# Nanobody swaps against a reactive intermediate/imine deaminase

The target is a reactive intermediate/imine deaminase from Actinomycetes.

Target sequence: MEKLTSNELPRPAGPYSHVVVANGFAFTAGFGPHDPVTGELPDGIEAQTEAVIRNVERALAAVNLDLSSVVKVTAHLADLADFAAYNRVYERMFPAPYPVRTTVGSQLSGFLVEIDVVAALPQ

Starting nanobody, numbered sequentially along its chain: QVQLVESGGGLVQAEGSLRLSCLVSGDILSNAAVGWYRQAPGKQREFVARILLGGKINYADSVRGRFTISKDNSKKTLYLQMGSLQPEDTAVYYCRLIWRGIYWGQGTQVTVSS

Backbone model:
């Protein structure tokens, strides 16, 4: 089991790792839409969803994976009215065949979307 | 067991070149994700280059344009071609393999003299 951080990602906002590898899977932290260098947030749900998925990609790249390795997605939206716009960006960025997914409404601190994933390592 | 054996390190003058090799045991390399890392004395191990599972290649900014990662599945070998070497490239270089878990080689020393 390895617990990893990467300087390609936003600095952790608390006591957590960016990625944990265990038992043939990679587990990511939840990522908001923060720019990894400046910490700034883009405006609006579509730009934020893209920024979040880019942070997920950076986390996966730390263990040499990409979105095609993802088996499970958990997404939190500040407002479920944004689902269609979020889903449009998600469909554009994730390759088929798609992972399993749960999308729920949640209180988020200052941003519109947060995503974590589980990916399978090569077998 | 997964075994990774690096070779090709050594002493080289600045602006010189070296080619590192990492021999991977078994028939693992074609299905594994791979990369190179380095650790200079007193510093943390840092990313150098990687081939993502989907084939995309990433380089650290400090080596982009000077280093080239490649692999040859038939020879079971991962390569790092290092050009335009500078003293700050001096480090132990490690190959890393992702397959069911994370595996590291023992490392090979690269020393670049001024």
């Amino acid at each position: 089991m390895e617990k990893l951080t990467s300087n390609e990602l936003p600095r952790p906002a608390g006591p957590y790792s960016h990625v944990v590898v265990a038992n043939g899977f990679a587990f990511t932290a939840g990522f908001g839409p923060h720019d990894p260098v400046t910490g700034e947030l883009p405006d609006g749900i579509e730009a934020q969803t893209e920024a979040v998925i880019r942070n997920v990609e950076r986390a996966l790249a730390a263990v040499n994976l990409d979105l095609s390795s993802v088996v499970k997605v958990t997404a939190h939206l500040a407002d479920l009215a944004d689902f269609a716009a979020y889903n449009r960006v998600y469909e554009r960025m994730f390759p088929a065949p798609y992972p399993v997914r749960t999308t729920v409404g949640s209180q988020l601190s200052g941003f519109l979307v947060e995503i974590d994933v589980v990916a399978a390592l090569p077998q | 067991q997964v075994q990774l054996v690096e070779s090709g390190g050594g002493l080289v003058q600045a602006e010189g070149s070296l080619r590192l090799s990492c021999l991977v045991s078994g028939d693992i390399l074609s299905n594994a994700a791979v990369g190179w890392y380095r650790q200079a004395p007193g510093k943390q191990r840092e990313f150098v280059a990687r081939i993502l599972l989907g084939g995309k290649i990433n380089y650290a900014d400090s080596v982009r344009g000077r280093f080239t990662i490649s692999k040859d599945n038939s020879k079971k070998t991962l390569y790092l071609q290092m050009g335009s070497l500078q003293p700050e490239d001096t480090a132990v270089y490690y190959c890393r393999l992702i397959w069911r878990g994370i595996y590291w080689g023992q490392g090979t020393q690269v020393t670049v003299s001024s």

All structures and changes in binding here come from prediction, not measurement.

## G54S/I98V

Problem: The binder's G54 (CDR2) grazes target D66, while its I98 (CDR3) packs against target N64 and L121. What does G54S/I98V do?

Solution: It is expected to enhance affinity and becomes the best design so far. S54 hydrogen-bonds to D66, and V98 keeps isoleucine's contacts. A hydroxyl suits an acidic partner, which may explain the gain, though neither swap is tested alone.

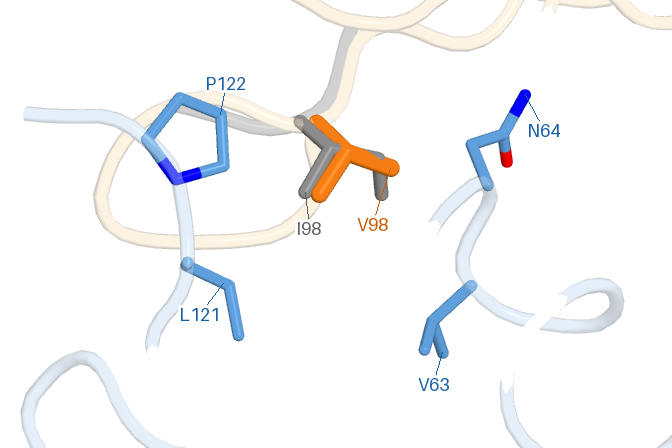
I98V beside target V63, N64, L121 and P122, with the old side chain gray, the new one orange and target residues blue. Only one of the repeated predictions is pictured each time, with dashes for its possible hydrogen bonds; the description keeps to bonds found in a majority of the models.

## I51A/R96F

Problem: Binder I51 (CDR2) skims target N64, and R96 (CDR3) hydrogen-bonds to N64 and the target's A62 backbone. How does I51A/R96F compare with the best design so far?

Solution: The variant underperforms in silico and is dropped. A51 stays marginal, while F96 lies against V63 and N64 but cannot supply arginine's hydrogen bonds. Binder L53 also loses its backbone bond to N64. New bonds from binder Y37 and R50 apparently do not compensate.

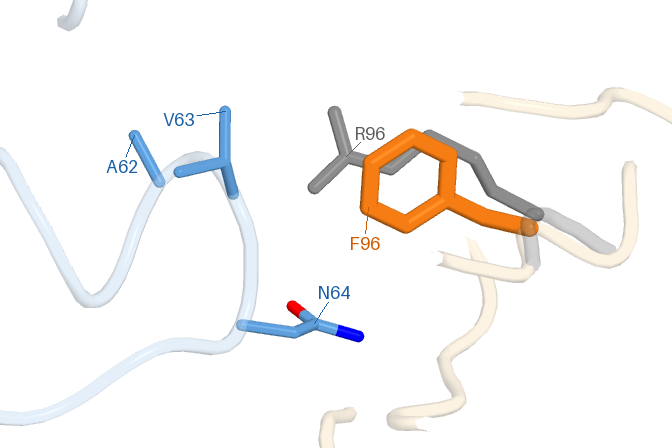
R96F with target A62, V63 and N64.

## N31Q/R50L

Problem: Binder N31 (CDR1) brushes target P122 and Q123. R50 (CDR2) forms a salt bridge with target E8, packs on A61 and hydrogen-bonds to its backbone. What follows from N31Q/R50L?

Solution: The pair is predicted to be strongly deleterious and is discarded. No reliable docking emerges. Leucine offers neither charge nor a side-chain hydrogen-bond donor, making R50L the likelier cause.

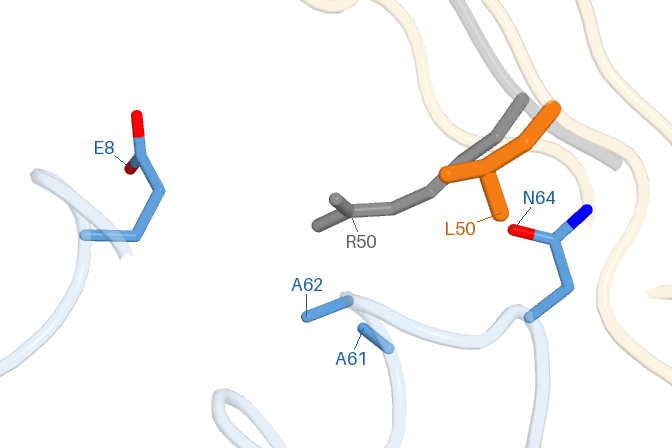
R50L near target E8, A61, A62 and N64.

## L52Y/L53P

Problem: In CDR2, binder L52 rests on target A61 and N64. L53 bonds backbone to backbone with N64 and touches L65 and P122. How does L52Y/L53P fare?

Solution: It is predicted to bind far worse and is not kept. Y52 additionally reaches L65 and D66, but P53 retains only L65, and R50's salt bridge disappears. Proline lacks a backbone NH, which may explain the lost bond to N64.

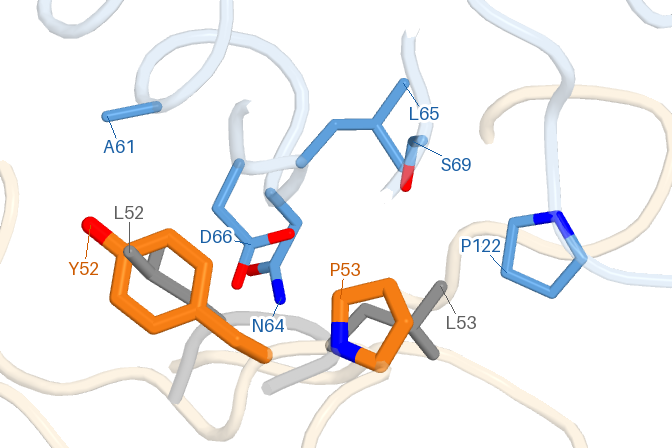
L52Y/L53P among target A61, N64, L65, D66, S69 and P122.

## R50K/S54L

Problem: Binder R50 engages target E8 and A61, and S54 hydrogen-bonds to target D66. What is the effect of R50K/S54L?

Solution: These swaps are expected to reduce affinity sharply and are rejected. The model cannot place the binder convincingly. Lysine keeps the charge but lacks arginine's broad, bond-donating tip, and leucine puts a greasy group beside an acid. Either could be responsible.

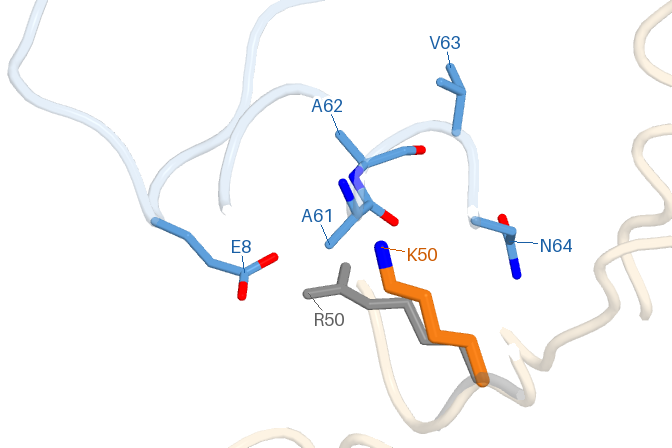
R50K, laid onto the earlier design's pose, with target E8, A61, A62, V63 and N64.

## A33I/R50W

Problem: Binder A33 (CDR1) packs against target N64, while R50 pairs with target E8. What happens with A33I/R50W?

Solution: The variant underperforms badly in silico, with no trustworthy pose, and is set aside. Tryptophan cannot form the salt bridge, and isoleucine may crowd N64.

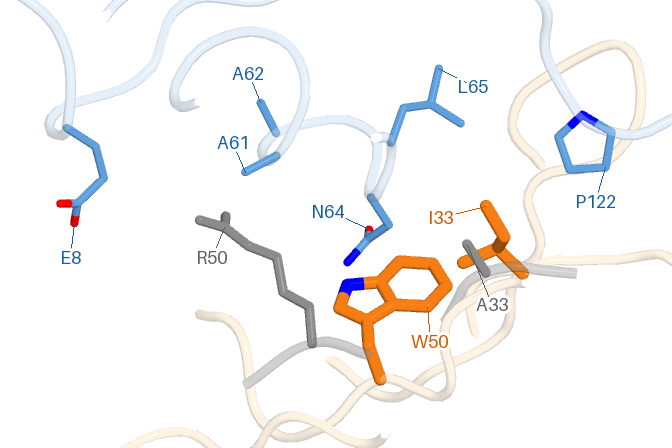
R50W/A33I with target E8, A61, A62, N64, L65 and P122.

## V34A/L53I

Problem: Binder V34 (CDR1) and L53 both hydrogen-bond to target N64 through their backbones, and L53 also touches L65 and P122. How does V34A/L53I compare?

Solution: It is predicted to bind better, so both swaps join the best design so far. The contacts are unchanged and do not explain the gain. The new side chains may subtly alter how the loops sit.

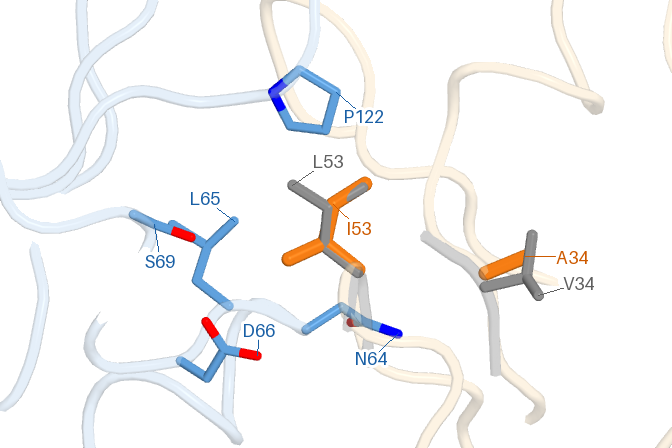
L53I/V34A near target N64, L65, D66, S69 and P122.

## A33G

Problem: Binder A33 sets its methyl group against target N64. What does A33G do?

Solution: This swap is expected to help and is carried forward. G33 only grazes N64 and P122, while binder V98 gains packing on target V63. Because it is the sole change, the credit is its own. Removing the methyl plausibly lets the binder settle closer around N64.

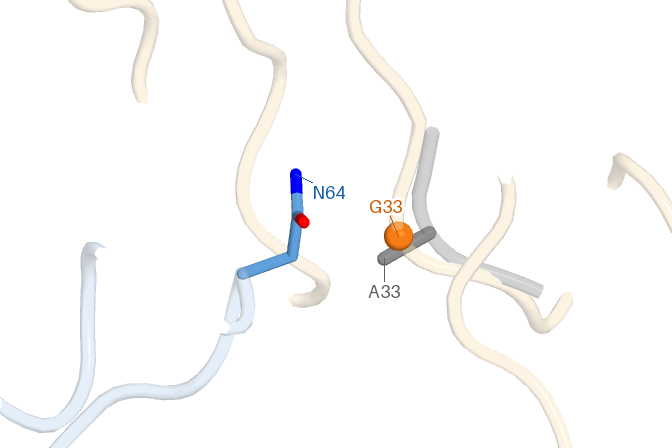
A33G beside target N64.

## L52F/I102L

Problem: Binder L52 contacts target A61 and N64, and I102 (CDR3) lies on the target's strand residues E2 and V21. What comes of L52F/I102L?

Solution: Affinity is expected to fall steeply, and neither swap is kept. F52 adds L65 and L102 adds V63, but binder I53 loses its N64 bond and L65 packing, and S54 loses its D66 bond. The ring may displace CDR2, as tyrosine may have done at this position.

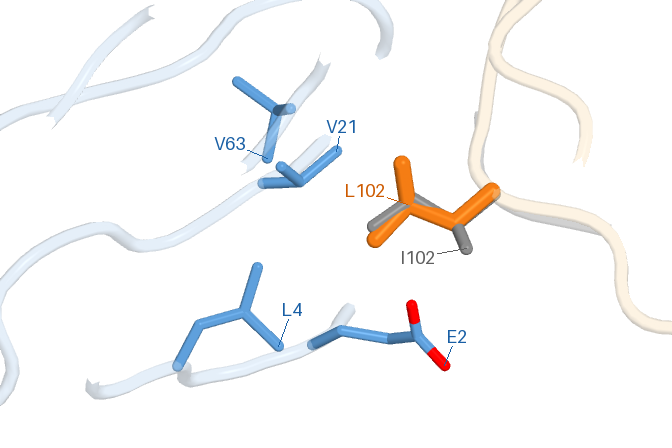
I102L with target E2, L4, V21 and V63.

## R100Q/G101N

Problem: In CDR3, binder R100 bonds backbone to backbone with target P122 and packs on Q123, while G101 skims L121. How does R100Q/G101N fare?

Solution: It is predicted to be neutral, so the best design so far stands. Q100 preserves arginine's contacts, and N101 only brushes V21 and L121. A backbone bond needs no particular side chain, so the charge at 100 appears dispensable.

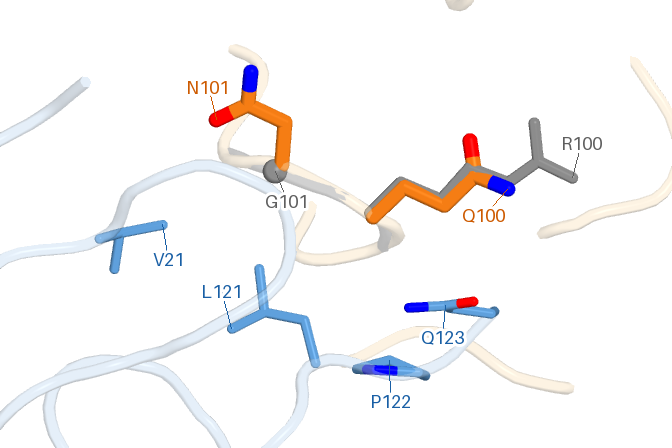
R100Q/G101N beside target V21, L121, P122 and Q123.

## N31G/I53H

Problem: Binder N31 lightly touches target P122. I53 bonds to the target's N64 backbone and packs against L65 and P122. What is the effect of N31G/I53H?

Solution: The pair is expected to hurt substantially and is dropped. G31 remains peripheral, and H53 keeps N64 and P122 but loses L65. A polar ring probably suits this hydrophobic spot poorly, although glycine could also loosen CDR1.

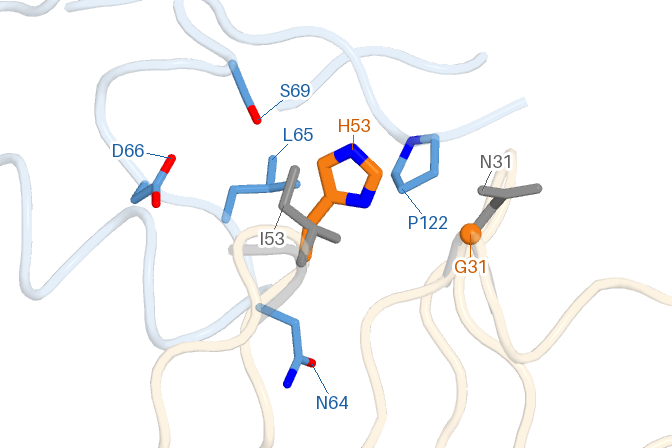
I53H/N31G with target N64, L65, D66, S69 and P122.

## I53L/R100G

Problem: Binder I53 sits against target N64, L65 and P122, and R100 meets target P122 and Q123. What does I53L/R100G do?

Solution: The variant performs about equally in silico and is not adopted. L53 makes the same contacts as isoleucine. G100 gives up Q123 but keeps the backbone bond to P122, again suggesting that the main chain is what counts there.

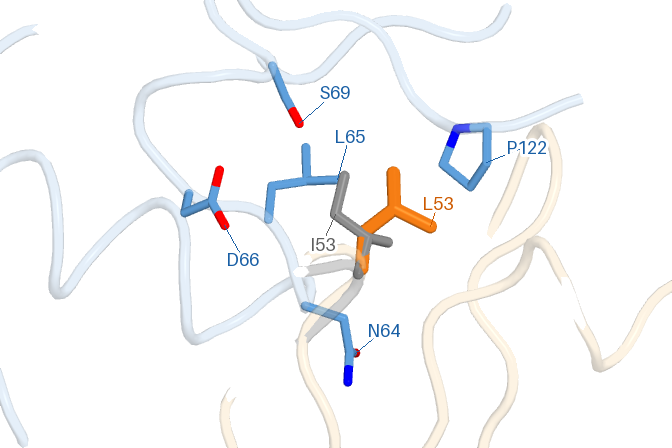
I53L near target N64, L65, D66, S69 and P122.

## I51K/V98Y

Problem: Binder I51 now hydrogen-bonds to target N64 through its backbone, and V98 nestles against target V63, N64 and L121. How does I51K/V98Y compare?

Solution: It is predicted to bind much worse and is discarded. K51 loses the bond, and Y98 trades N64 for V21. Binder F47 and I102 gain contacts with target E8 and L4, but I53 leaves L65, and W99 leaves P122 and Q123. Tyrosine's bulk may shift the whole binder, though lysine could contribute.

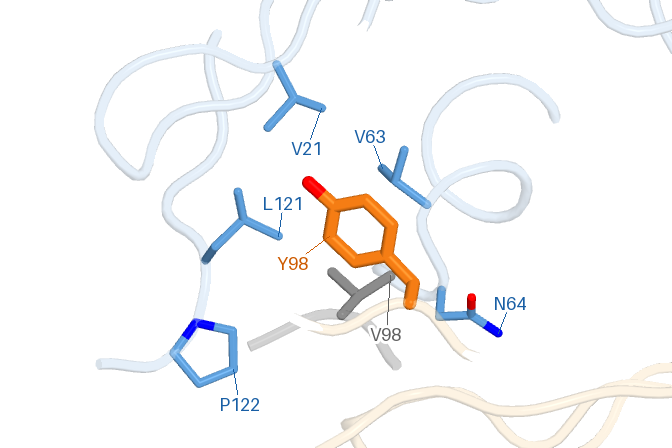
V98Y among target V21, V63, N64, L121 and P122.

## R50A/R96Y

Problem: Binder R50 holds target E8 and A61, and R96 hydrogen-bonds to target A62 and N64. What follows from R50A/R96Y?

Solution: A large loss of affinity is predicted, and the variant is rejected. Y96 keeps arginine's bonding partners, but A50 merely grazes A61 and N64. Binder G33 and Y37 gain hydrogen bonds, while A34 and I51 lose theirs to N64. The likely problem is target E8, now without its salt bridge and close to the binder's similarly charged D61.

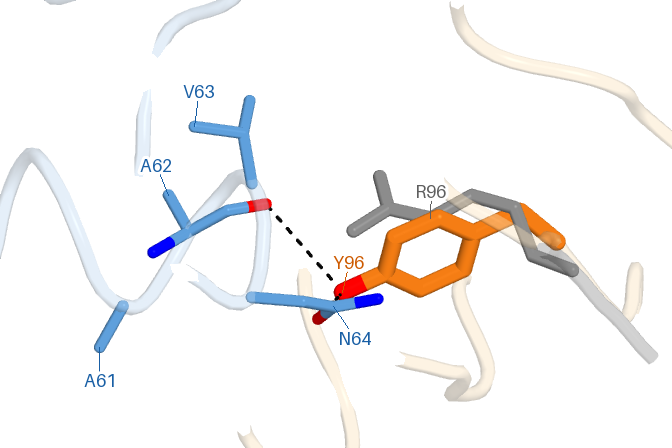
R96Y with target A61, A62, V63 and N64.

## S54D/V98W

Problem: Binder S54 hydrogen-bonds to target D66, and V98 fits against target V63, N64 and L121. What happens with S54D/V98W?

Solution: The swaps are predicted to be severely deleterious and are not retained. No credible complex is found. Aspartate may repel D66, and tryptophan may overfill a space that accommodates valine or isoleucine.

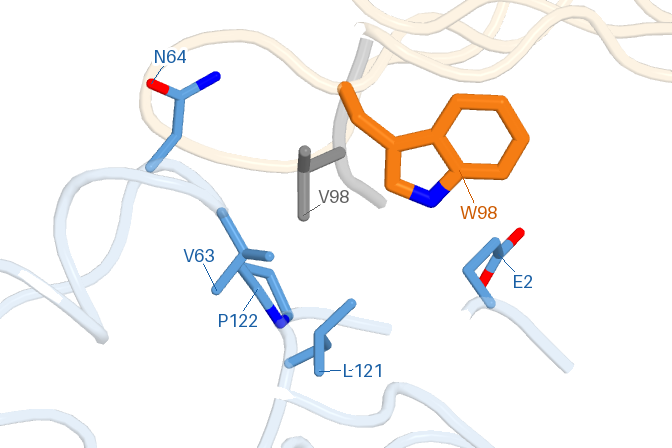
V98W beside target E2, V63, N64, L121 and P122.

## R50S/I102E

Problem: Binder R50 pairs with target E8, and I102 packs against target E2 and V21. How does R50S/I102E fare?

Solution: It underperforms heavily in silico, lacks a dependable pose and is dropped. Serine is too short and uncharged to replace arginine, while glutamate would bring a negative charge near E2 and the nonpolar V21. Both may contribute.

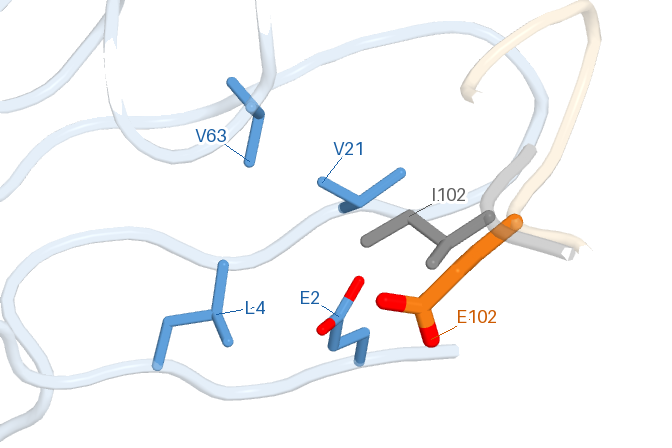
I102E with target E2, L4, V21 and V63.

## I53L/I102L

Problem: Binder I53 contacts target N64, L65 and P122, and I102 contacts target E2 and V21. What is the effect of I53L/I102L?

Solution: The variant is expected to reduce affinity and is not kept. Both leucines preserve those contacts, and binder S54 even gains a backbone bond to D66, so the contacts do not explain the loss. Since I53L appears in a neutral variant, suspicion falls tentatively on I102L.

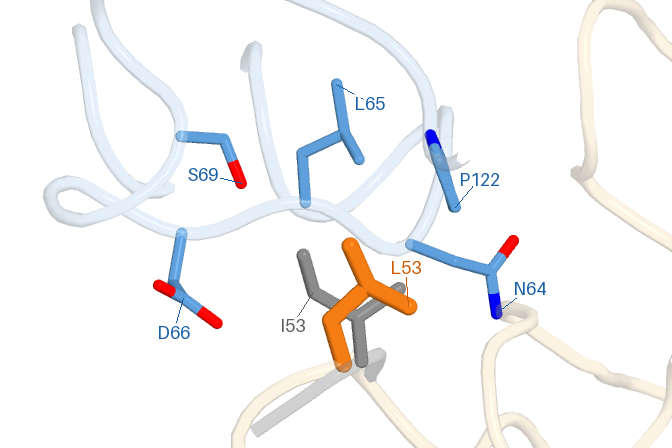
I53L beside target N64, L65, D66, S69 and P122.

## G33H/A34L

Problem: Binder G33 skims target N64 and P122, and the backbone of A34 hydrogen-bonds to N64. What does G33H/A34L do?

Solution: It is expected to hurt greatly and is discarded, with no convincing binding mode. Both side chains grow, probably crowding CDR1 where it approaches N64. This fits the predicted benefit of A33G.

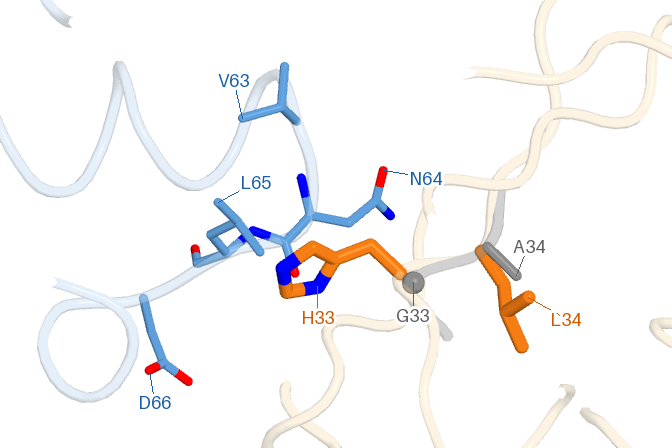
G33H/A34L, laid onto the earlier design's pose, with target V63, N64, L65 and D66.

## What the target wants from a binder

The overall best design carries A33G/V34A/L53I/G54S/I98V. It is predicted to bind far better than the starting nanobody, and its modelled interface is confident.

Final sequence: QVQLVESGGGLVQAEGSLRLSCLVSGDILSNAGAGWYRQAPGKQREFVARILISGKINYADSVRGRFTISKDNSKKTLYLQMGSLQPEDTAVYYCRLVWRGIYWGQGTQVTVSS

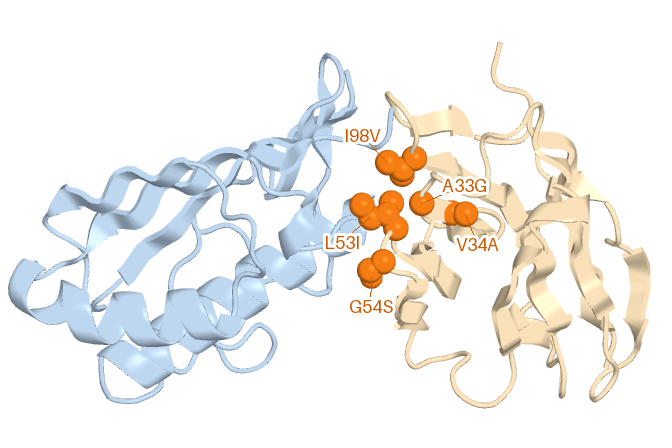
The whole final complex, with the target pale blue, the binder pale orange and side chains that differ from the start as orange spheres.

The predictions favor a close fit around target N64, in the loop just after a helix. The binder's backbone at 34, 51 and 53 hydrogen-bonds to it, as does R96, which also bonds to the helix backbone at A62. Binder R50 meets target E8 and A61. Every variant replacing that arginine is predicted to bind far worse, although each carries a second swap.

Around this core, the predictions favor small binder residues at 33 and 34, leucine at 52, isoleucine or leucine at 53, and serine at 54 facing target D66. In CDR3, they favor compact valine at 98 and isoleucine at 102. Binder W99, never varied, packs against target P122 and Q123, while position 100 works mainly through its backbone and tolerates glutamine or glycine.

The swaps to avoid, as far as paired changes can show, are bulky residues at binder positions 33 and 34, aromatic rings at 52 or 98, proline or histidine at 53, and acids facing target D66 or E2. Extra contacts tend not to pay in these models when they come with lost hydrogen bonds around N64.